# Fitting a minibinder to an acyl carrier protein

The surface this binder covers centres on a helix of an acyl carrier protein from Streptomyces. Exposed leucine and isoleucine side chains form a hydrophobic patch there, bordered by glutamates and a lysine, and a loop follows the helix. The binder has 67 residues and meets this surface with two helices. All structures and binding effects described here are computed predictions, and none has been measured.

Target sequence: MDVIEERVTGILSGQFKLKKEIITPEVTFQNLSFDSLVLIELSLVLEKEFQVVIEEGDLTDQLTVRELAELLTDKGAVA

Starting binder: DSNDEVSILRGIIKILKKILIIVRRMIKNGYGDHHHEDYREILERIEEIVKDLLIELFEILRKMIQQ

Structure prediction before any mutation:
């Protein structure tokens, strides 16, 4: 598992209180029941954690956890 | 009641997110670059304040829901 994927999984389980067994690289945020407000919160947490800017439209409920880690890496996130 | 407070706080968060989007758009479009360097610094400061405030409001919202 990618280190950034591991950190994202830890944020989801720790701060967003998701059960670790449902957090897989292939799961979408829609399947995790993230609504627009929770996606706003997640984007802010990720910007602070990884020191990146998440633009409007970058983080949607159709992304998977793996695709989010790839987005963060593309924006310059480092483990 | 507590449901009214949660509804109001959700509304405030949505308004602040709209402000954040507007401020980011103004910075991206170079609003402060046209002879007014002070405006860009002010907009960037507003962006950080709104982000910090949003994070605090989400923490408050989470505590309200857990009651």
């Amino acid at each position: 598992m990618d280190v950034i994927e591991e950190r994202v999984t830890g944020i989801l389980s720790g701060q967003f209180k998701l059960k670790k067994e449902i957090i897989t690289p292939e799961v979408t945020f829609q399947n995790l029941s993230f609504d627009s407000l929770v996606l706003i919160e997640l984007s802010l947490v990720l910007e602070k954690e990884f020191q990146v800017v998440i633009e409007e439209g970058d983080l949607t409920d159709q992304l998977t956890v793996r695709e989010l880690a790839e987005l963060l890496t593309d924006k310059g996130a480092v483990a | 009641d507590s449901n009214d407070e949660v509804s109001i706080l959700r509304g405030i968060i949505k308004i602040l997110k709209k402000i954040l989007i507007i401020v980011r758009r103004m910075i991206k479009n170079g609003y402060g670059d046209h002879h007014h360097e002070d405006y860009r610094e002010i907009l960037e400061r507003i962006e950080e304040i709104v982000k910090d405030l949003l994070i605090e409001l989400f923490e408050i919202l989470r505590k309200m829901i857990q009651q």

At the start, the binder's first helix lays R10, I13 and K14 against target L37 and K17 against target I40, while R24 pairs with target E47. Its second helix covers the patch with L54, I55 and F58, flanked by salt bridges. Each mutant is made from the best design so far, called the parent, and compared with it. Mutations always refer to the binder.

## 1. K14E+K17H+F58Y

Binder K14 rests on target L37, binder K17 on target I40, and binder F58 on target L37, I40, E41 and L44. Is predicted binding better after K14E+K17H+F58Y, or not?

Prediction: It is worse, and the parent stays. E14 has no lasting contact, H17 only grazes target I40, and Y58 loses it. Binder R10 and I13 also leave target L37, although binder I55 gains target V45. Poorer coverage of the patch may be the cause, but no single mutation can be blamed.

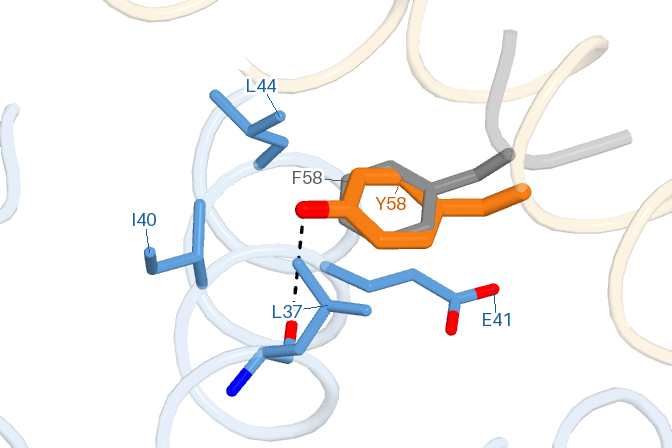
F58Y is shown with the old side chain in gray, the new one in orange, and target L37, I40, E41 and L44 in blue. In every panel, a dashed line is a polar contact in that particular model; the discussion ignores those that don't recur across predictions.

## 2. K17M+I55Q+F58Y

Binder K17 touches target I40, binder I55 lies against target L44 and K48, and binder F58 spans the patch. Is K17M+I55Q+F58Y expected to keep, gain or lose binding?

Prediction: It is likely to lose a great deal, so the parent stays. The mutant cannot be placed reliably on the target. Adding polar groups at two hydrophobic contacts may be costly, though the three effects cannot be separated.

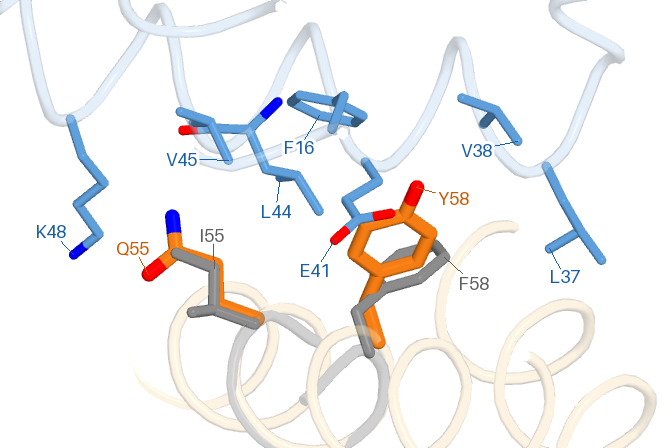
F58Y and I55Q are overlaid on the parent's pose, near target residues including L37, E41, L44 and K48.

## 3. K14N

K14, in the binder's first helix, leans on target L37. Is K14N bad news for predicted binding?

Prediction: Yes, it is bad news, and the mutation is dropped. N14 merely brushes target L37 and I40. Lysine carries its charge on a long hydrocarbon stem, which probably covers a leucine better than short, polar asparagine can.

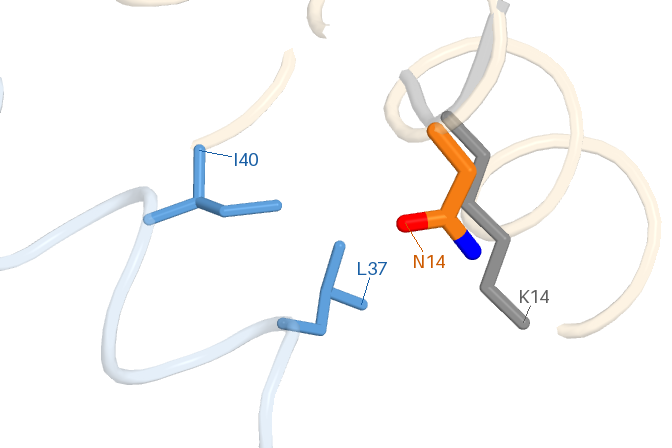
K14N is shown beside target L37 and I40.

## 4. R24Y

Further along the first helix, binder R24 forms a salt bridge with target E47. Is modelled binding diminished in the R24Y mutant?

Prediction: Yes, greatly diminished, and the parent stands. No convincing bound arrangement emerges. Tyrosine is bulky and uncharged, so the loss of the charge pair is a plausible cause.

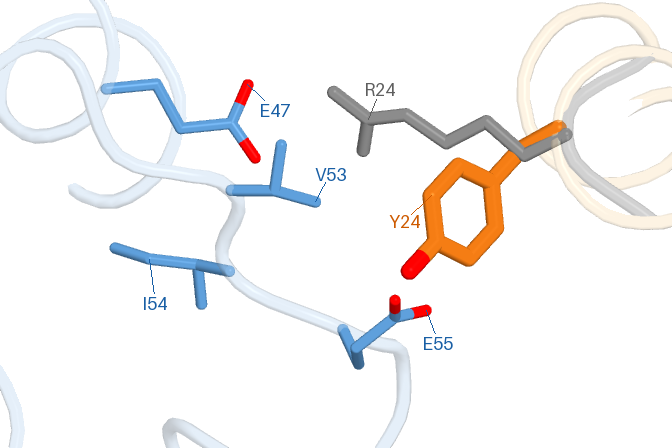
R24Y is overlaid on the parent's pose beside target E47, V53, I54 and E55.

## 5. L20R

Binder L20, also in the first helix, only skims target L44. Is predicted binding better after L20R, or not?

Prediction: It is about unchanged, so L20 stays. R20 forms a salt bridge with target E47, while binder R24 switches from that glutamate to target E55. The rearrangement seems to give up about as much as it gains.

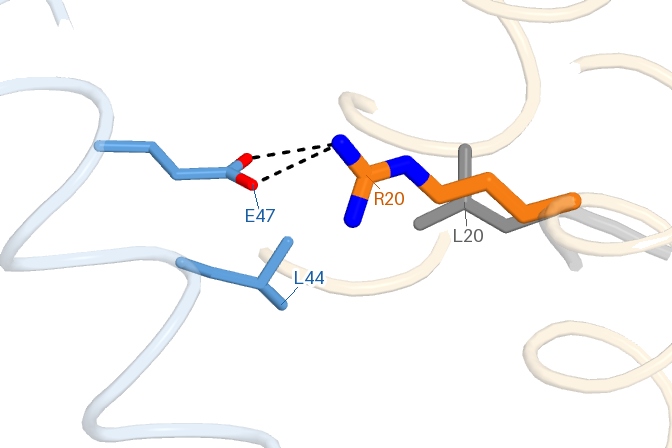
L20R is shown with target L44 and E47.

## 6. R24H

The parent still pairs its R24 with target E47. Would you expect R24H to keep, gain or lose binding?

Prediction: It is likely to lose binding heavily, and R24 stays. The mutant has no dependable placement on the target. Histidine is shorter than arginine and mostly neutral, so, like tyrosine, it probably cannot supply a positive charge at the needed distance.

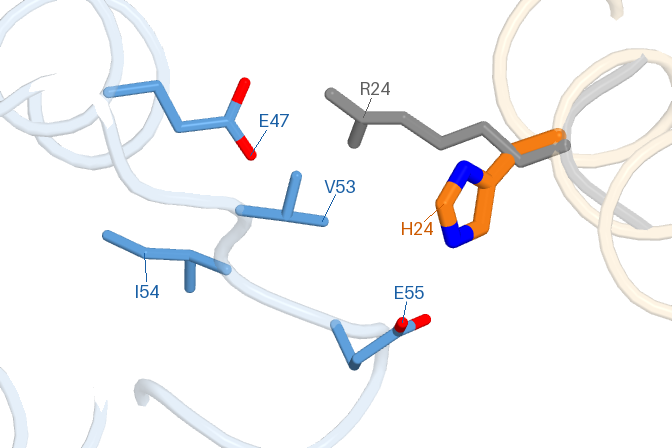
R24H is overlaid on the parent's pose near target E47, V53, I54 and E55.

## 7. R62N

Near the end of the second helix, binder R62 makes a salt bridge with target E41. Is R62N bad news for predicted binding?

Prediction: No, it is good news, and this mutant becomes the parent. N62 hydrogen-bonds to target E41, and binder R24 gains a contact with target V53. A compact amide may suit this spot because it has less flexibility to lose on binding than arginine does.

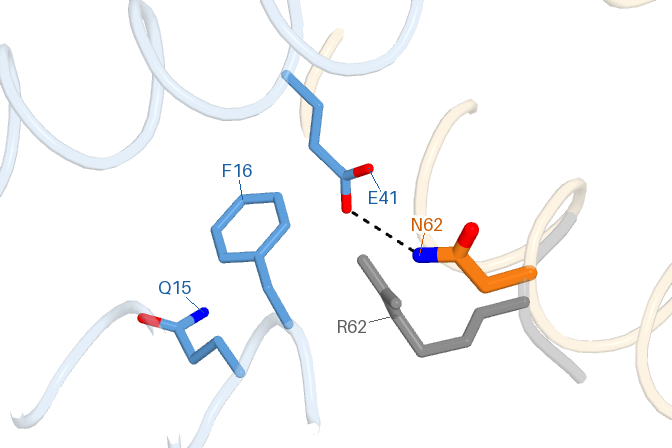
R62N is shown with target Q15, F16 and E41.

## 8. R24Y

In the new parent, binder R24 both pairs with target E47 and rests on target V53. Is modelled binding diminished by R24Y in this setting?

Prediction: Yes, severely, and the parent is kept. Again the complex has no trustworthy arrangement. The gain from N62 apparently cannot make up for losing this arginine.

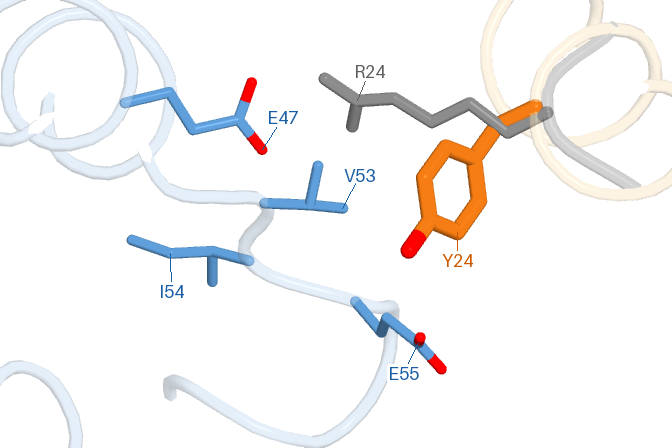
R24Y is laid onto the parent's pose with target E47, V53, I54 and E55.

## 9. I55L

Binder I55, in the second helix, now lies against target K48. Is predicted binding better after I55L, or not?

Prediction: Better, yes, and I55L is carried forward. L55 touches target L44 as well as K48. Leucine is the same size as isoleucine but branches farther from the backbone, which may improve its fit and also favors a helix.

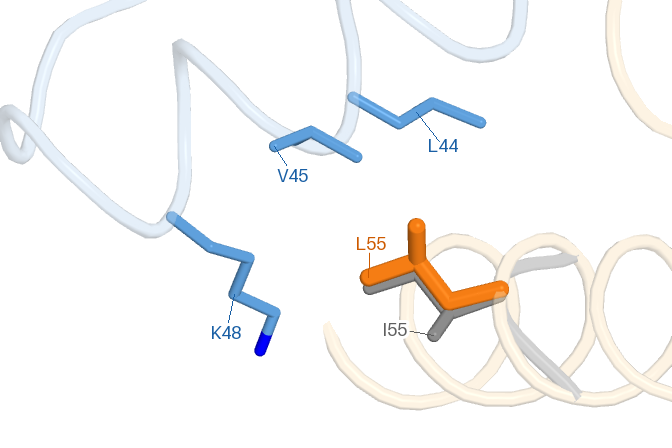
I55L is shown with target L44, V45 and K48.

## 10. N62Y

Binder N62 holds target E41 through a hydrogen bond. Is N62Y expected to keep, gain or lose binding?

Prediction: It is likely to lose binding, so N62 stays. Y62 finds no stable partner, and the salt bridge from binder E48 to target K48 also disappears. The ring may be too large to sit comfortably where the amide does.

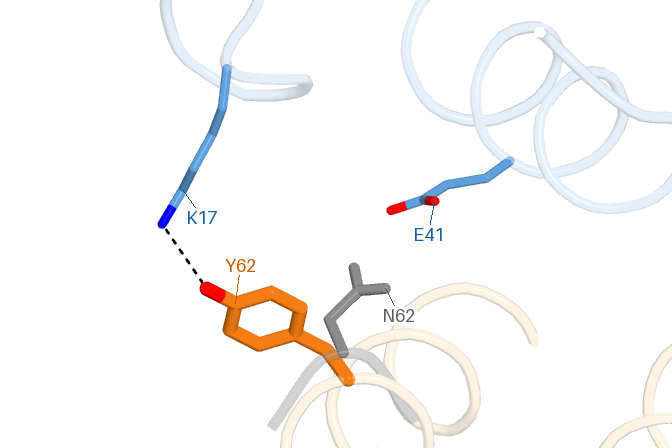
N62Y is shown with target K17 and E41.

## 11. I21V

From the first helix, binder I21 touches E56 in the target's loop. Is I21V bad news for predicted binding?

Prediction: No, it is neither good nor bad, and the parent stays. The smaller V21 scarcely reaches target E56, and binder I13 loses target L37. These contacts seem to contribute little.

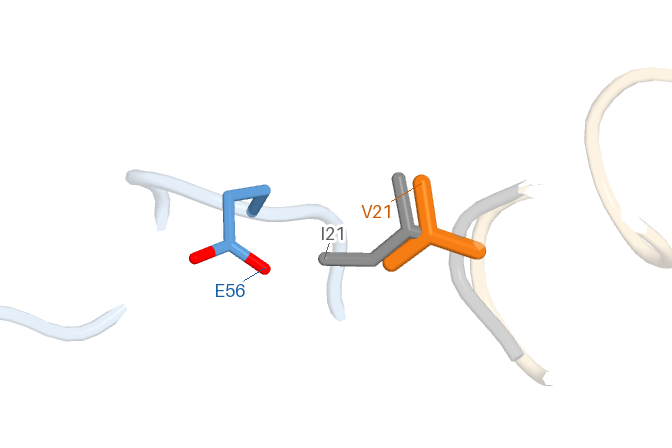
I21V is shown beside target E56.

## 12. F58Y

Binder F58 sits among target L37, I40, E41 and L44. Is modelled binding diminished when F58Y is the only mutation?

Prediction: Yes, sharply diminished, and F58 is retained. Y58 still lies against target I40, E41 and L44, but now meets target L37 through a hydrogen bond to its backbone. Binder K51 also stops packing against target E47. The new bond probably fails to repay the cost of fitting a hydroxyl into a largely hydrophobic site.

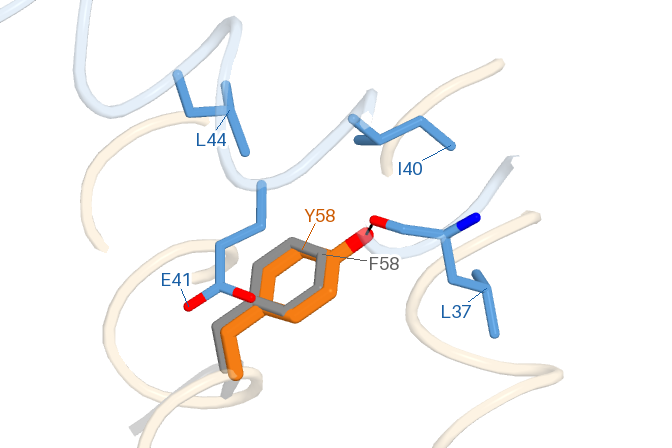
F58Y is shown among target L37, I40, E41 and L44.

## 13. D38R+I42D+N62Y

In the binder's second helix, D38 and I42 have no regular target partner, while N62 hydrogen-bonds to target E41. Is predicted binding better after D38R+I42D+N62Y, or not?

Prediction: It is far worse, and all three are dropped. R38 and D42 stay off the target, Y62 both hydrogen-bonds to and rests on target E41, and binder K51 gains target L44. These contacts do not explain the loss. I42D might destabilize the binder's own fold, but its effect is not isolated.

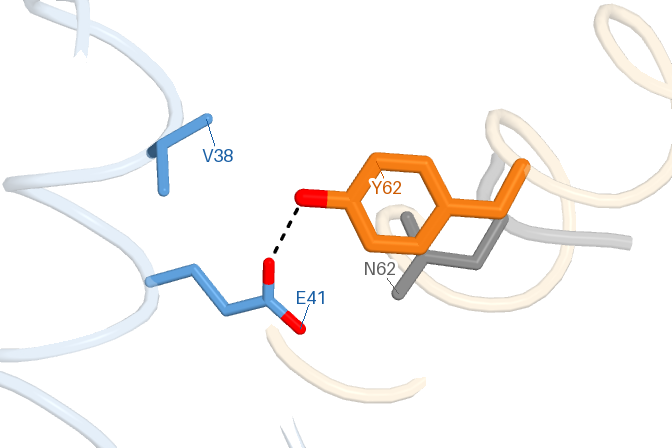
N62Y is shown with target V38 and E41.

## 14. E48R

Binder E48, in the second helix, forms a salt bridge with target K48. Would you expect E48R to keep, gain or lose binding?

Prediction: It is likely to keep it, and the parent is not replaced. R48 makes no persistent contact, and binder D52 and L55 also let go of target K48. Charge pairs with this lysine may be worth little because water competes for them.

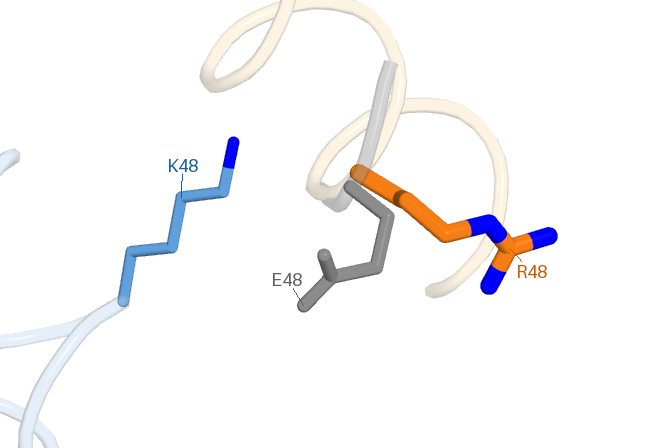
E48R is shown beside target K48.

## 15. R10E+R24K+F58M

Binder R10 touches target L37, binder R24 engages target E47 and V53, and binder F58 covers the patch. Is R10E+R24K+F58M bad news for predicted binding?

Prediction: Yes, very bad news, and the parent stays. The binder shifts on the target. E10 loses contact, M58 touches only target E41, and K24 moves to target I40 and the backbone of target I54. New contacts from binder K17 and K18 accompany losses at binder I13, I21 and E48. Changing two likely anchors together may let the helices slide, though each mutation's share is unknown.

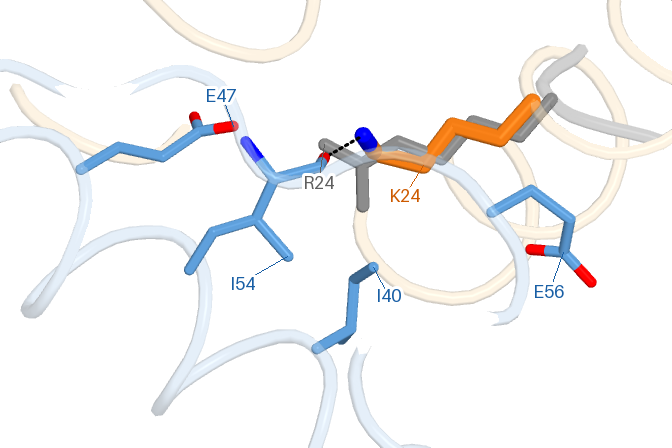
R24K is shown with the parent laid onto the new pose, near target I40, E47, I54 and E56.

## 16. R10K+E41R+K51S

Binder R10 rests on target L37, the binder's own E41 has no lasting target contact, and binder K51 lies against target E47 in a salt bridge. Is modelled binding diminished in the R10K+E41R+K51S mutant?

Prediction: No, it is enhanced, and all three mutations enter the parent. K10 keeps target L37, R41 has no partner, and S51 just brushes target L44 and K48. Binder I13 loses target L37, and binder E48 loses its salt bridge. The contacts do not account for the gain, and no one mutation can take the credit.

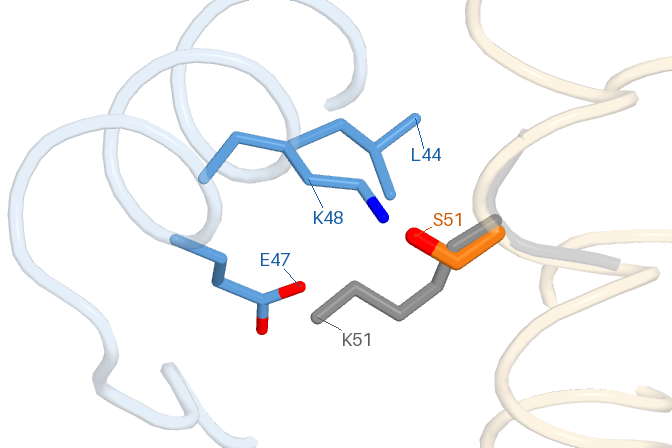
K51S is shown with target L44, E47 and K48.

## 17. N62Y

Binder N62 still hydrogen-bonds to target E41 in this parent. Is predicted binding better after N62Y here, or not?

Prediction: It is worse, and N62 remains. Y62 keeps the hydrogen bond and adds packing against target E41, so the contacts alone offer no explanation. A preference for a compact side chain would fit asparagine's lead over both tyrosine and arginine.

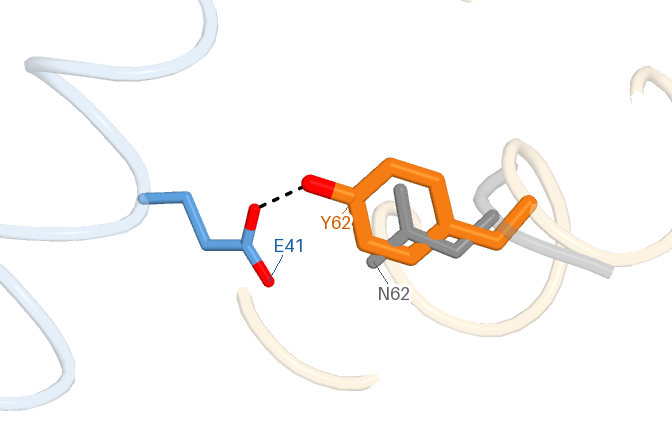
N62Y is shown beside target E41.

## 18. K10E+L54R+F58P

Binder K10 touches target L37, binder L54 touches target L44, and binder F58 meets both, along with target I40 and E41. Is K10E+L54R+F58P expected to keep, gain or lose binding?

Prediction: It is likely to lose much of it, and the parent stands. No reliable bound position is found. Proline tends to break helices, arginine brings charge to a hydrophobic contact, and glutamate faces an acidic protein, so any of the three could contribute.

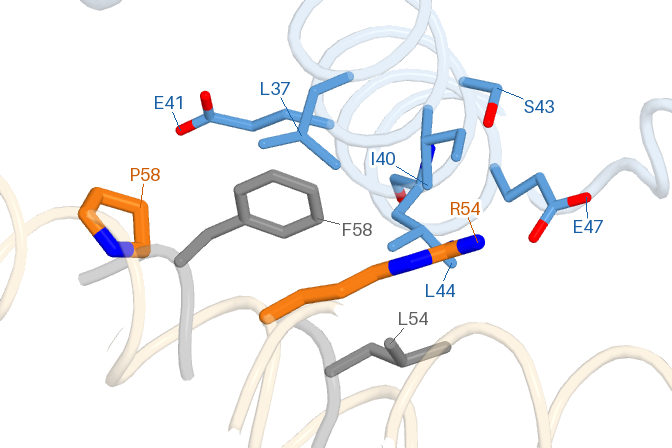
F58P and L54R are overlaid on the parent's pose, near target residues including L37, I40, L44 and E47.

## 19. H36P+R45A+E48D

H36, R45 and E48 all lie in the binder's second helix, and none holds a steady contact with the target in this parent. Is H36P+R45A+E48D bad news for predicted binding?

Prediction: Yes, it is bad news, and the parent is kept. P36 and A45 remain off the target, and D48 only grazes target K48. The interface shows no clear cause, though proline and aspartate may weaken the helix itself.

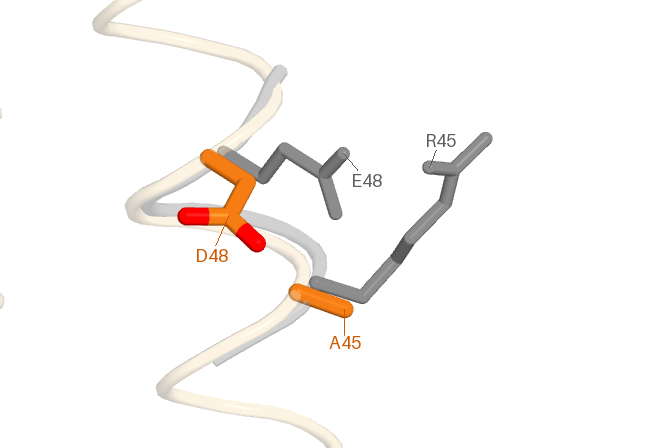
E48D and R45A are shown, with no target residue close enough to draw.

## The resulting design

The best design is mutant 16, which carries R10K+E41R+K51S+I55L+R62N relative to the start. It is predicted to bind far better than the starting binder, and its interface is modelled with confidence.

Final binder: DSNDEVSILKGIIKILKKILIIVRRMIKNGYGDHHHEDYRRILERIEEIVSDLLLELFEILNKMIQQ

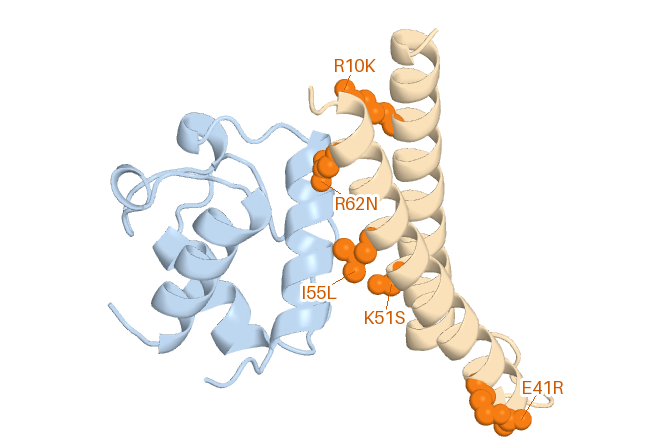
The final complex is shown with the target in pale blue, the binder in pale orange, and the side chains that differ from the start as orange spheres.

## What this target wants

The predictions favor hydrophobic cover over target L37, I40 and L44. On the binder's second helix, that means phenylalanine at 58, supported by leucines at 54 and 55. On its first helix, the long stems of K10, K14 and K17 cover target L37 and I40, with the clearest evidence for K14.

Around the patch, the predictions favor arginine at binder position 24, reaching target E47 and V53, and a compact asparagine at binder position 62, facing target E41. The final model also pairs binder K28 with target E55, which no mutant tests directly, and binder D52 with target K48. Salt bridges to that lysine appear dispensable, as does the one from binder position 51.

The changes to avoid in the binder, on these predictions, are a hydroxyl on the ring at 58, tyrosine or histidine at 24, tyrosine at 62, and a short polar residue at 14. Prolines within helices and charges in place of hydrophobic residues also look unfavorable, though that evidence comes from combined mutations, and L20R is tolerated.